# Interface mutations in a nanobody against a Microbacterium DUF222 protein

The target is a DUF222 domain-containing protein from Microbacterium, possibly represented here by a single domain.

Target sequence: MTTIDQRCADILAPATELLAATVSAGFNQTGIPSALEAARELRAVLAQGTDGISSDTYLDWHATADDMLESMIRELEQGDPVAARKILTDPRLGLHKLTIACAGMPGW

Starting nanobody: EVQLQASGGGLVQAGGSLRLSCAASRSLPNIVPMGWYRQAPGKQRELVASIFNTGKIIYPDSVKGRFAISRDNAENTVYLQMNSLKPEDTAVYYCNTLTLNFKEFWGQGTQVTVSS

The site is largely helical. Nanobody CDR1 lies against target A15, L19 and the loop residues G107 and W108, CDR2 covers T16, E17, L19 and A20, and CDR3 reaches T89, D90, P91, L95 and T99. Numbering is sequential along each chain and follows no antibody scheme.

All structures and changes in binding are computed, and none is confirmed by measurement. Each mutant is built from and compared with the best design so far, called the reference. Mutations always refer to the nanobody.

## S50T + F102L

Predicted affinity is retained with S50T + F102L. In CDR2, T50 grazes target S24, where serine had no steady contact. In CDR3, leucine keeps target T89 but trades D90, P91 and L95 for L19, while framework Y37 gains a hydrogen bond to S24. Gains and losses may cancel, and the starting design remains the reference.

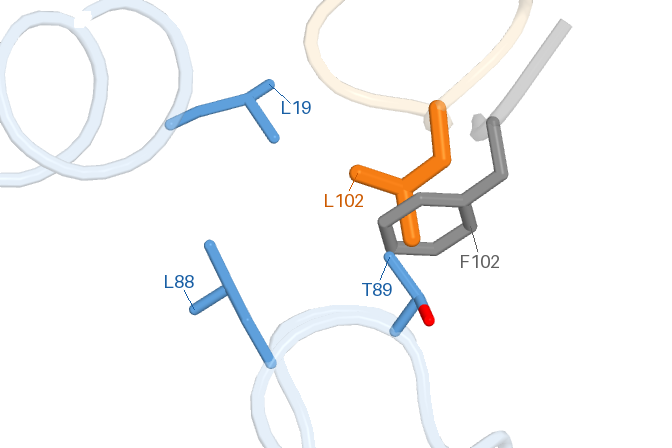
F102L near target L19, L88 and T89, with the old binder overlaid on the new pose, the old side chain gray, the new one orange and target residues blue. Here and below, any dashes link polar atoms that lie close in one sampled model; the text counts only contacts that most of the models share.

## K56R

The K56R mutant is predicted to bind about as tightly as the reference. Arginine preserves this CDR2 position's salt bridge to target E17, though it loses the packing against A20. Either positive side chain appears adequate, and lysine stays.

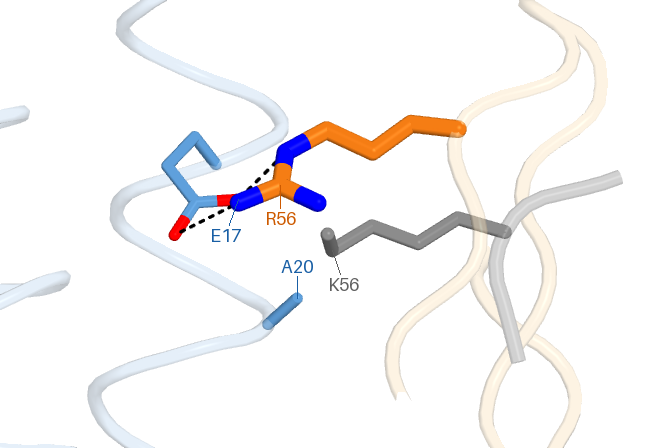
K56R with target E17 and A20.

## S50L

The predicted outcome of S50L is no real change in binding. Leucine reaches target V23, and nanobody I58 and N101 gain contacts with target S24 and H96. The added packing brings no evident benefit, so serine stays.

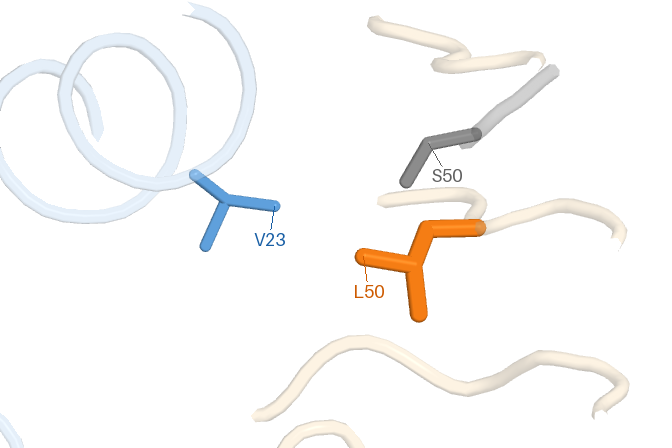
S50L with target V23.

## F102K

With F102K, modelled affinity holds level. Lysine keeps only target T89 from the patch that phenylalanine covered, suggesting that the ring contributes little in this pose. The reference is unchanged.

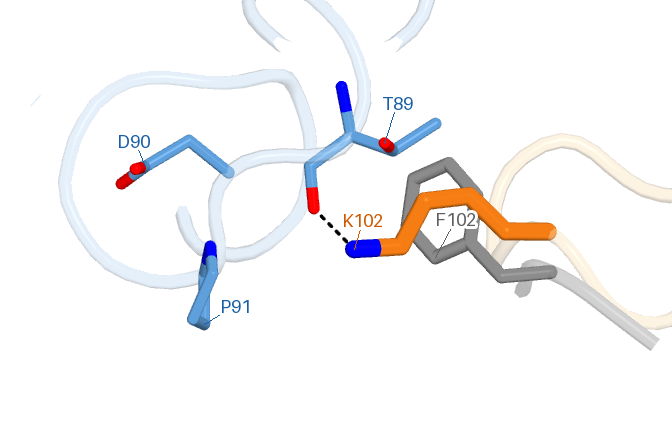
F102K near target T89, D90 and P91, with the old binder overlaid.

## F102T

F102T is likewise expected to match the reference. The pose shifts, and threonine packs against target T89 and D90, with a hydrogen bond between its backbone and that of T89. This may offset the lost P91 and L95 contacts. The mutation is not kept.

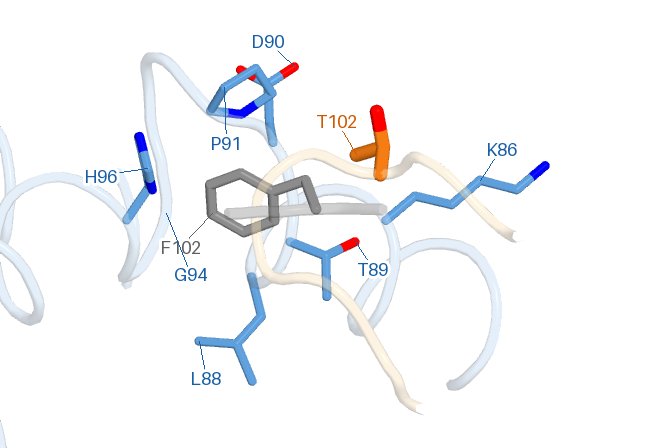
F102T among target residues including T89, D90 and P91.

## F52S

The predicted outcome of F52S is a gain in binding. The CDR2 phenylalanine lay across target T16, L19 and A20, whereas serine only brushes T16 and E17. However, nanobody L47, T54 and I58 now reach target S24, A13 and A21, respectively. Removing the ring plausibly lets the surrounding surface settle against the helix. This mutant becomes the reference.

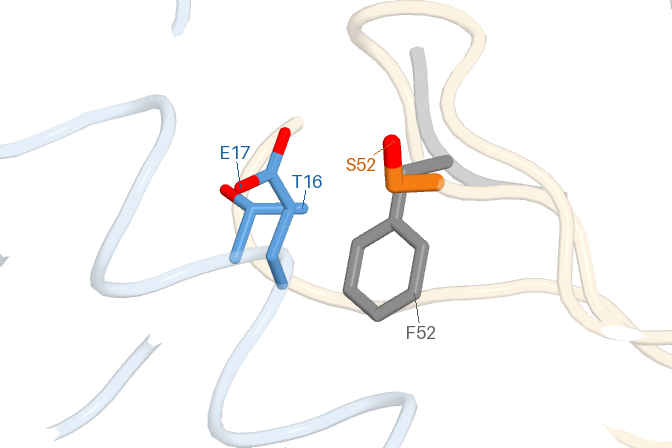
F52S near target T16 and E17, with the old binder overlaid.

## V32A + T54Q

Predicted affinity improves with V32A + T54Q. In CDR1, alanine gives up a marginal contact with target L19, while the longer glutamine in CDR2 moves from target A13 to T16 and E17. Nanobody S52 now hydrogen-bonds to E17, and L47 and L98 gain target F27 and V23. A closer fit along the helix may explain the gain, although the mutations cannot be separated. Both are carried forward.

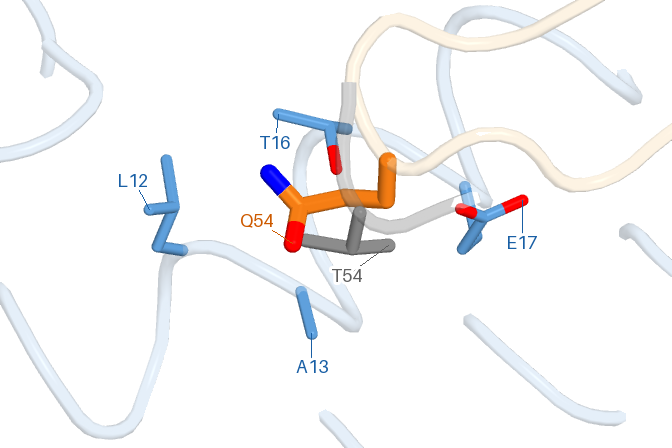
T54Q with target L12, A13, T16 and E17.

## I31M

The I31M mutant is expected to bind about as tightly as the reference. Methionine keeps this CDR1 position against target W108 and exchanges T16 and L19 for A15. One hydrophobic arrangement seems as good as the other, and isoleucine stays.

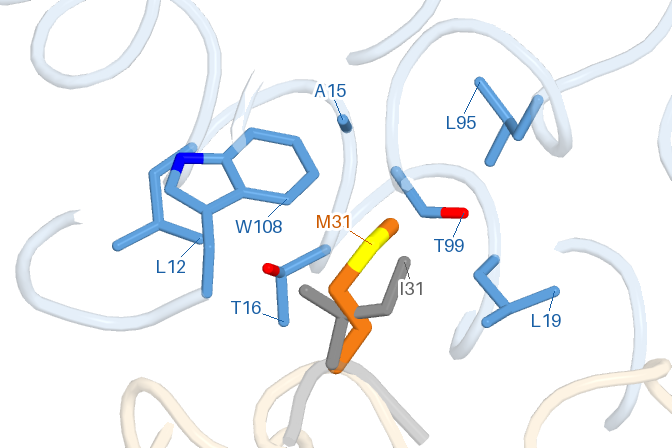
I31M among target residues including A15, T16, L19 and W108.

## L98P + F102L

The predicted outcome of L98P + F102L is a large loss of binding. Proline keeps target V23 but loses L19. In the reference, F102 now packs against target L19, T89, L95, H96 and T99, and leucine holds none of these steadily. Proline may also distort CDR3, so either mutation could be responsible. Both are discarded.

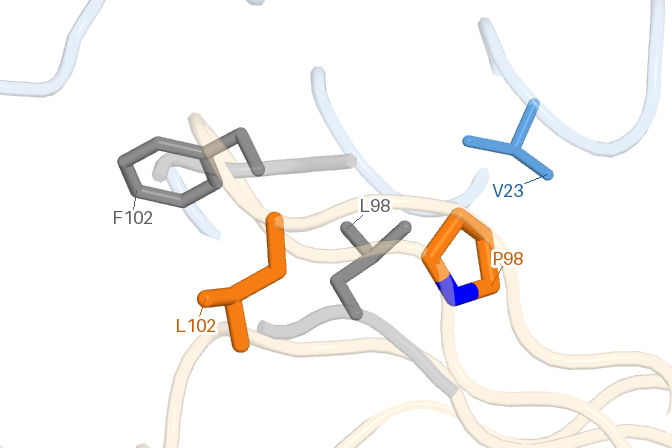
L98P + F102L with target V23 and the old binder overlaid.

## F102V

Modelled affinity falls with F102V. Valine makes no steady target contact, and framework L47 loses target F27 and N28. The earlier tolerance at position 102 therefore seems to depend on the background: once the ring sits between target L19 and L95, a short side chain apparently cannot replace it. Phenylalanine stays.

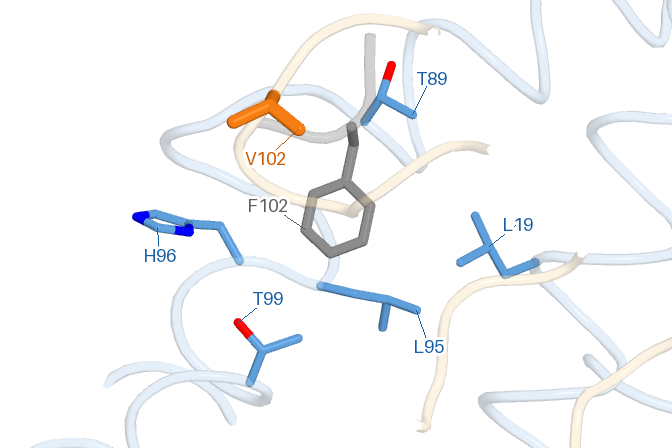
F102V with target L19, T89, L95, H96 and T99.

## P33L

The P33L mutant is predicted to bind more tightly than the reference. In CDR1, proline touched target L19 and A20, while leucine extends along the helix to A20 and V23. Nanobody S50 gains a hydrogen bond to target S24, and L100 gains T16 and W108 as I31 leaves W108. Longer hydrophobic reach may contribute, and P33L joins the reference.

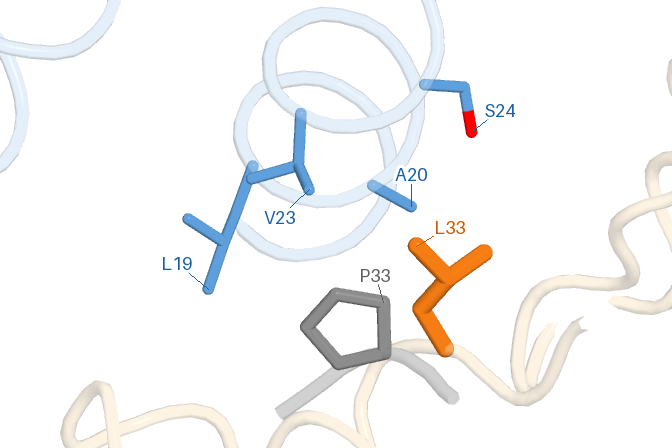
P33L with target L19, A20, V23 and S24.

## N53R + L100I

The computed outcome of N53R + L100I is stronger binding. In CDR2, arginine packs against target T16, which asparagine only skimmed. In CDR3, isoleucine adds target A15 and L19 to the existing T16 and W108 contacts, perhaps fitting this largely nonpolar patch better. Nanobody Q54 and Y59 also gain backbone hydrogen bonds to target E17 and N28. The pair is kept, with individual contributions unresolved.

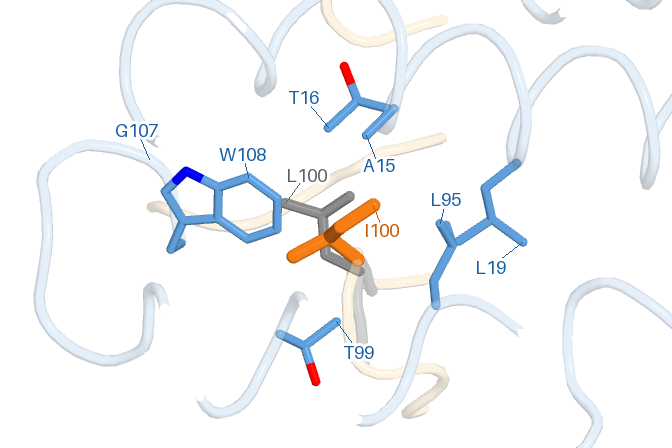
L100I among target residues including A15, T16, L19 and W108.

## L33V + I100M

Predicted affinity is retained with L33V + I100M. Valine loses target V23 and methionine loses L19, but nanobody R53, K56 and I58 pick up target G107, E17 and A21, which may compensate. Neither mutation is kept.

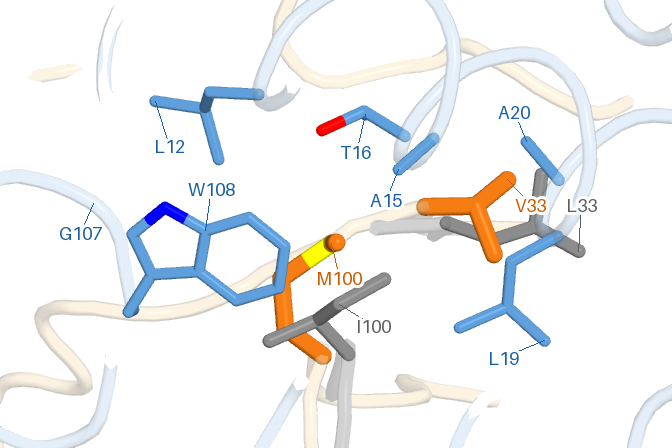
L33V + I100M among target residues including A15, T16, L19, A20 and W108.

## Y59H

Y59H is expected to bind much like the reference. The CDR2 tyrosine's backbone hydrogen bond to target N28 gives way to glancing contacts with N28 and T30, suggesting that this bond is dispensable. Tyrosine stays.

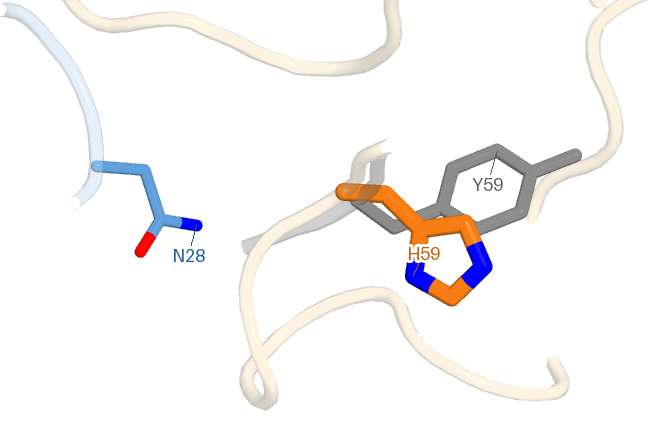
Y59H with target N28.

## L33M + I58D

The predicted outcome of L33M + I58D is a gain in binding. Methionine covers target A20 and V23, as leucine did. In CDR2, aspartate replaces packing against target N28 with hydrogen bonds to S24 and N28, while S50 loses its bond to S24. Nanobody E104 also forms a salt bridge with target R85. A carboxylate plausibly suits the hydroxyl and amide donors here, but I58D is not tested alone. The pair enters the reference.

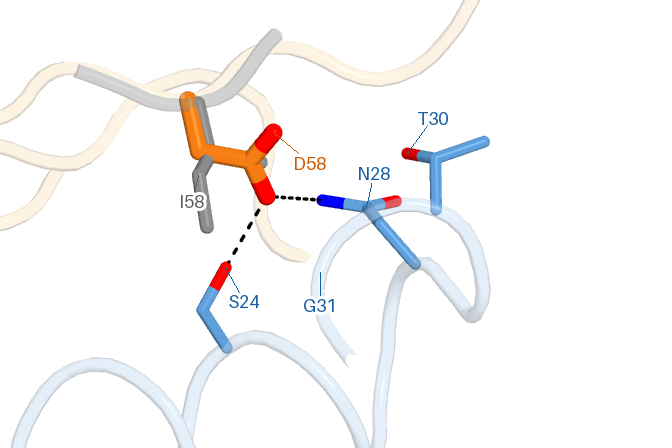
I58D with target S24, N28, T30 and G31.

## S52D

Modelled affinity drops sharply with S52D. Serine hydrogen-bonded to target E17, whereas aspartate brings a like charge close to it. Nanobody Q54 and D58 lose their bonds to target E17 and S24, and K56 switches its salt bridge from target E37 to E17. Repulsion probably unsettles CDR2, and serine stays.

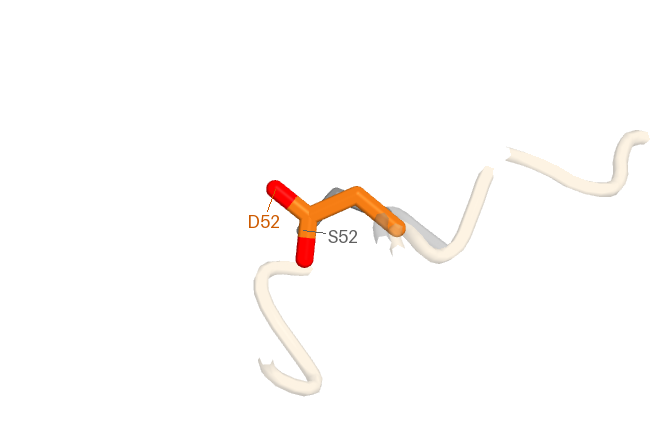
S52D with the old binder overlaid and no target residue close enough to be drawn.

## K56R in the later background

Here too, K56R is predicted to bind about as tightly as the reference. Arginine exchanges lysine's salt bridge with target E37 for one with E17 and packs against A21 and S34, while nanobody Q54 loses its backbone bond to E17. The trade appears even, so lysine stays.

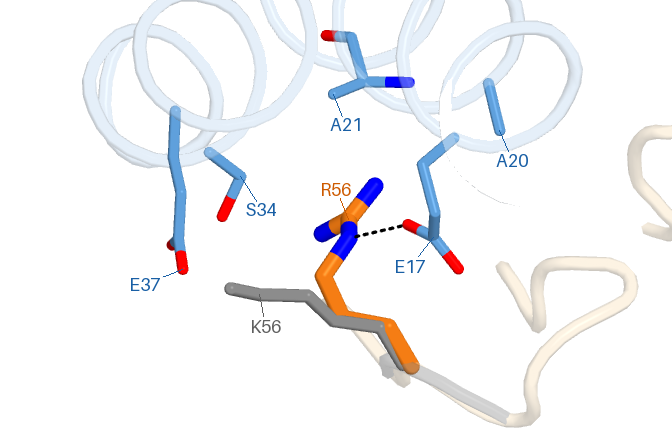
K56R with target E17, A20, A21, S34 and E37.

## N30T + S52T

The predicted outcome of N30T + S52T is much weaker binding. In CDR1, T30 keeps target W108 and adds a hydrogen bond to the G107 backbone. T52 preserves the bond to target E17 and packs against E17 and A20. Yet nanobody M33 loses target V23, and Q54 and D58 lose their bonds to E17 and S24. The extra methyl at position 52 may push CDR2 away, though N30T could contribute. Both are discarded.

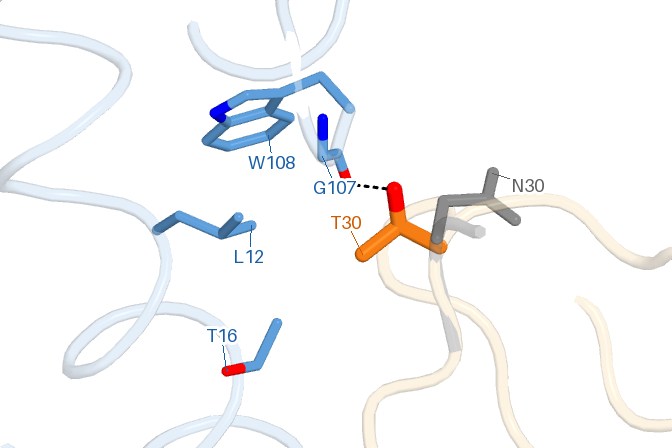
N30T with target L12, T16, G107 and W108.

## A32I + M33L

Predicted affinity falls steeply with A32I + M33L. Position 32 still touches target T16 and L19, and position 33 still touches A20 and V23. Elsewhere, new hydrogen bonds appear, while nanobody L47, R53 and K56 lose target S24, T16 and E37. These contacts do not readily explain so large a loss. Since leucine served at position 33 earlier, crowding by I32 is a reasonable suspicion. Neither mutation is kept.

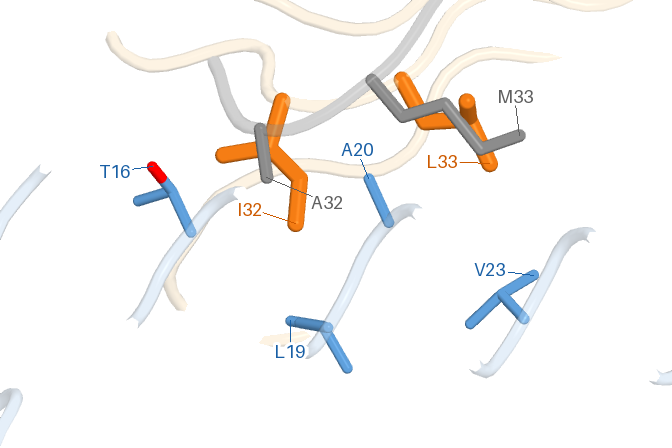
A32I + M33L with target T16, L19, A20 and V23.

## The final design

The best design is the reference established by L33M + I58D. Relative to the start it carries V32A, P33M, F52S, N53R, T54Q, I58D and L100I. It is predicted to bind far better, with a confidently modelled interface.

Final nanobody: EVQLQASGGGLVQAGGSLRLSCAASRSLPNIAMMGWYRQAPGKQRELVASISRQGKIDYPDSVKGRFAISRDNAENTVYLQMNSLKPEDTAVYYCNTLTINFKEFWGQGTQVTVSS

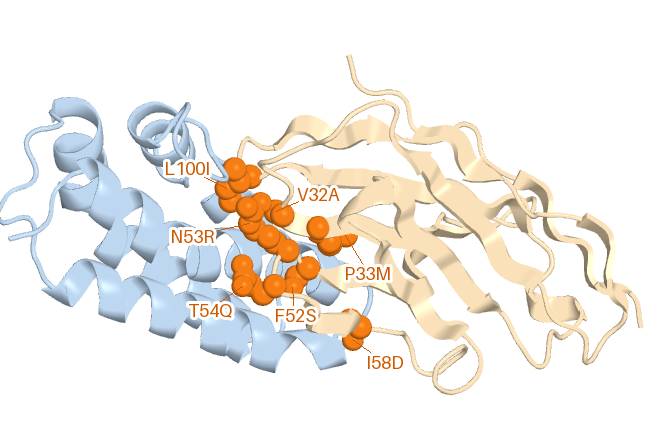
The final complex, with the target pale blue, the binder pale orange and side chains that differ from the start shown as orange spheres.

## What the target asks of a binder

The predictions favor hydrophobic coverage of the target helix from A15 to F27. Nanobody I100 packs against target A15, T16, L19 and W108, M33 against A20 and V23, L98 against L19, and framework Y37 and L47 against F27. In this pose, position 102 favors an aromatic ring spanning target L19, T89 and L95.

Around that core, the models favor matched polar groups: a small hydrogen-bond donor at position 52 and glutamine at 54 facing target E17, aspartate at 58 facing S24 and N28, and lysine or arginine at 56 near E17 and E37. Support for Q54, D58, M33 and I100 comes from paired mutations.

The predictions argue against a negative charge or a large ring at position 52, and against shortening F102 once it is seated. Less certainly, they disfavor threonine at 52, bulk at 32 and proline at 98. Close to this helix, a small side chain that lets its neighbors settle appears more useful than a larger one with extra contacts of its own.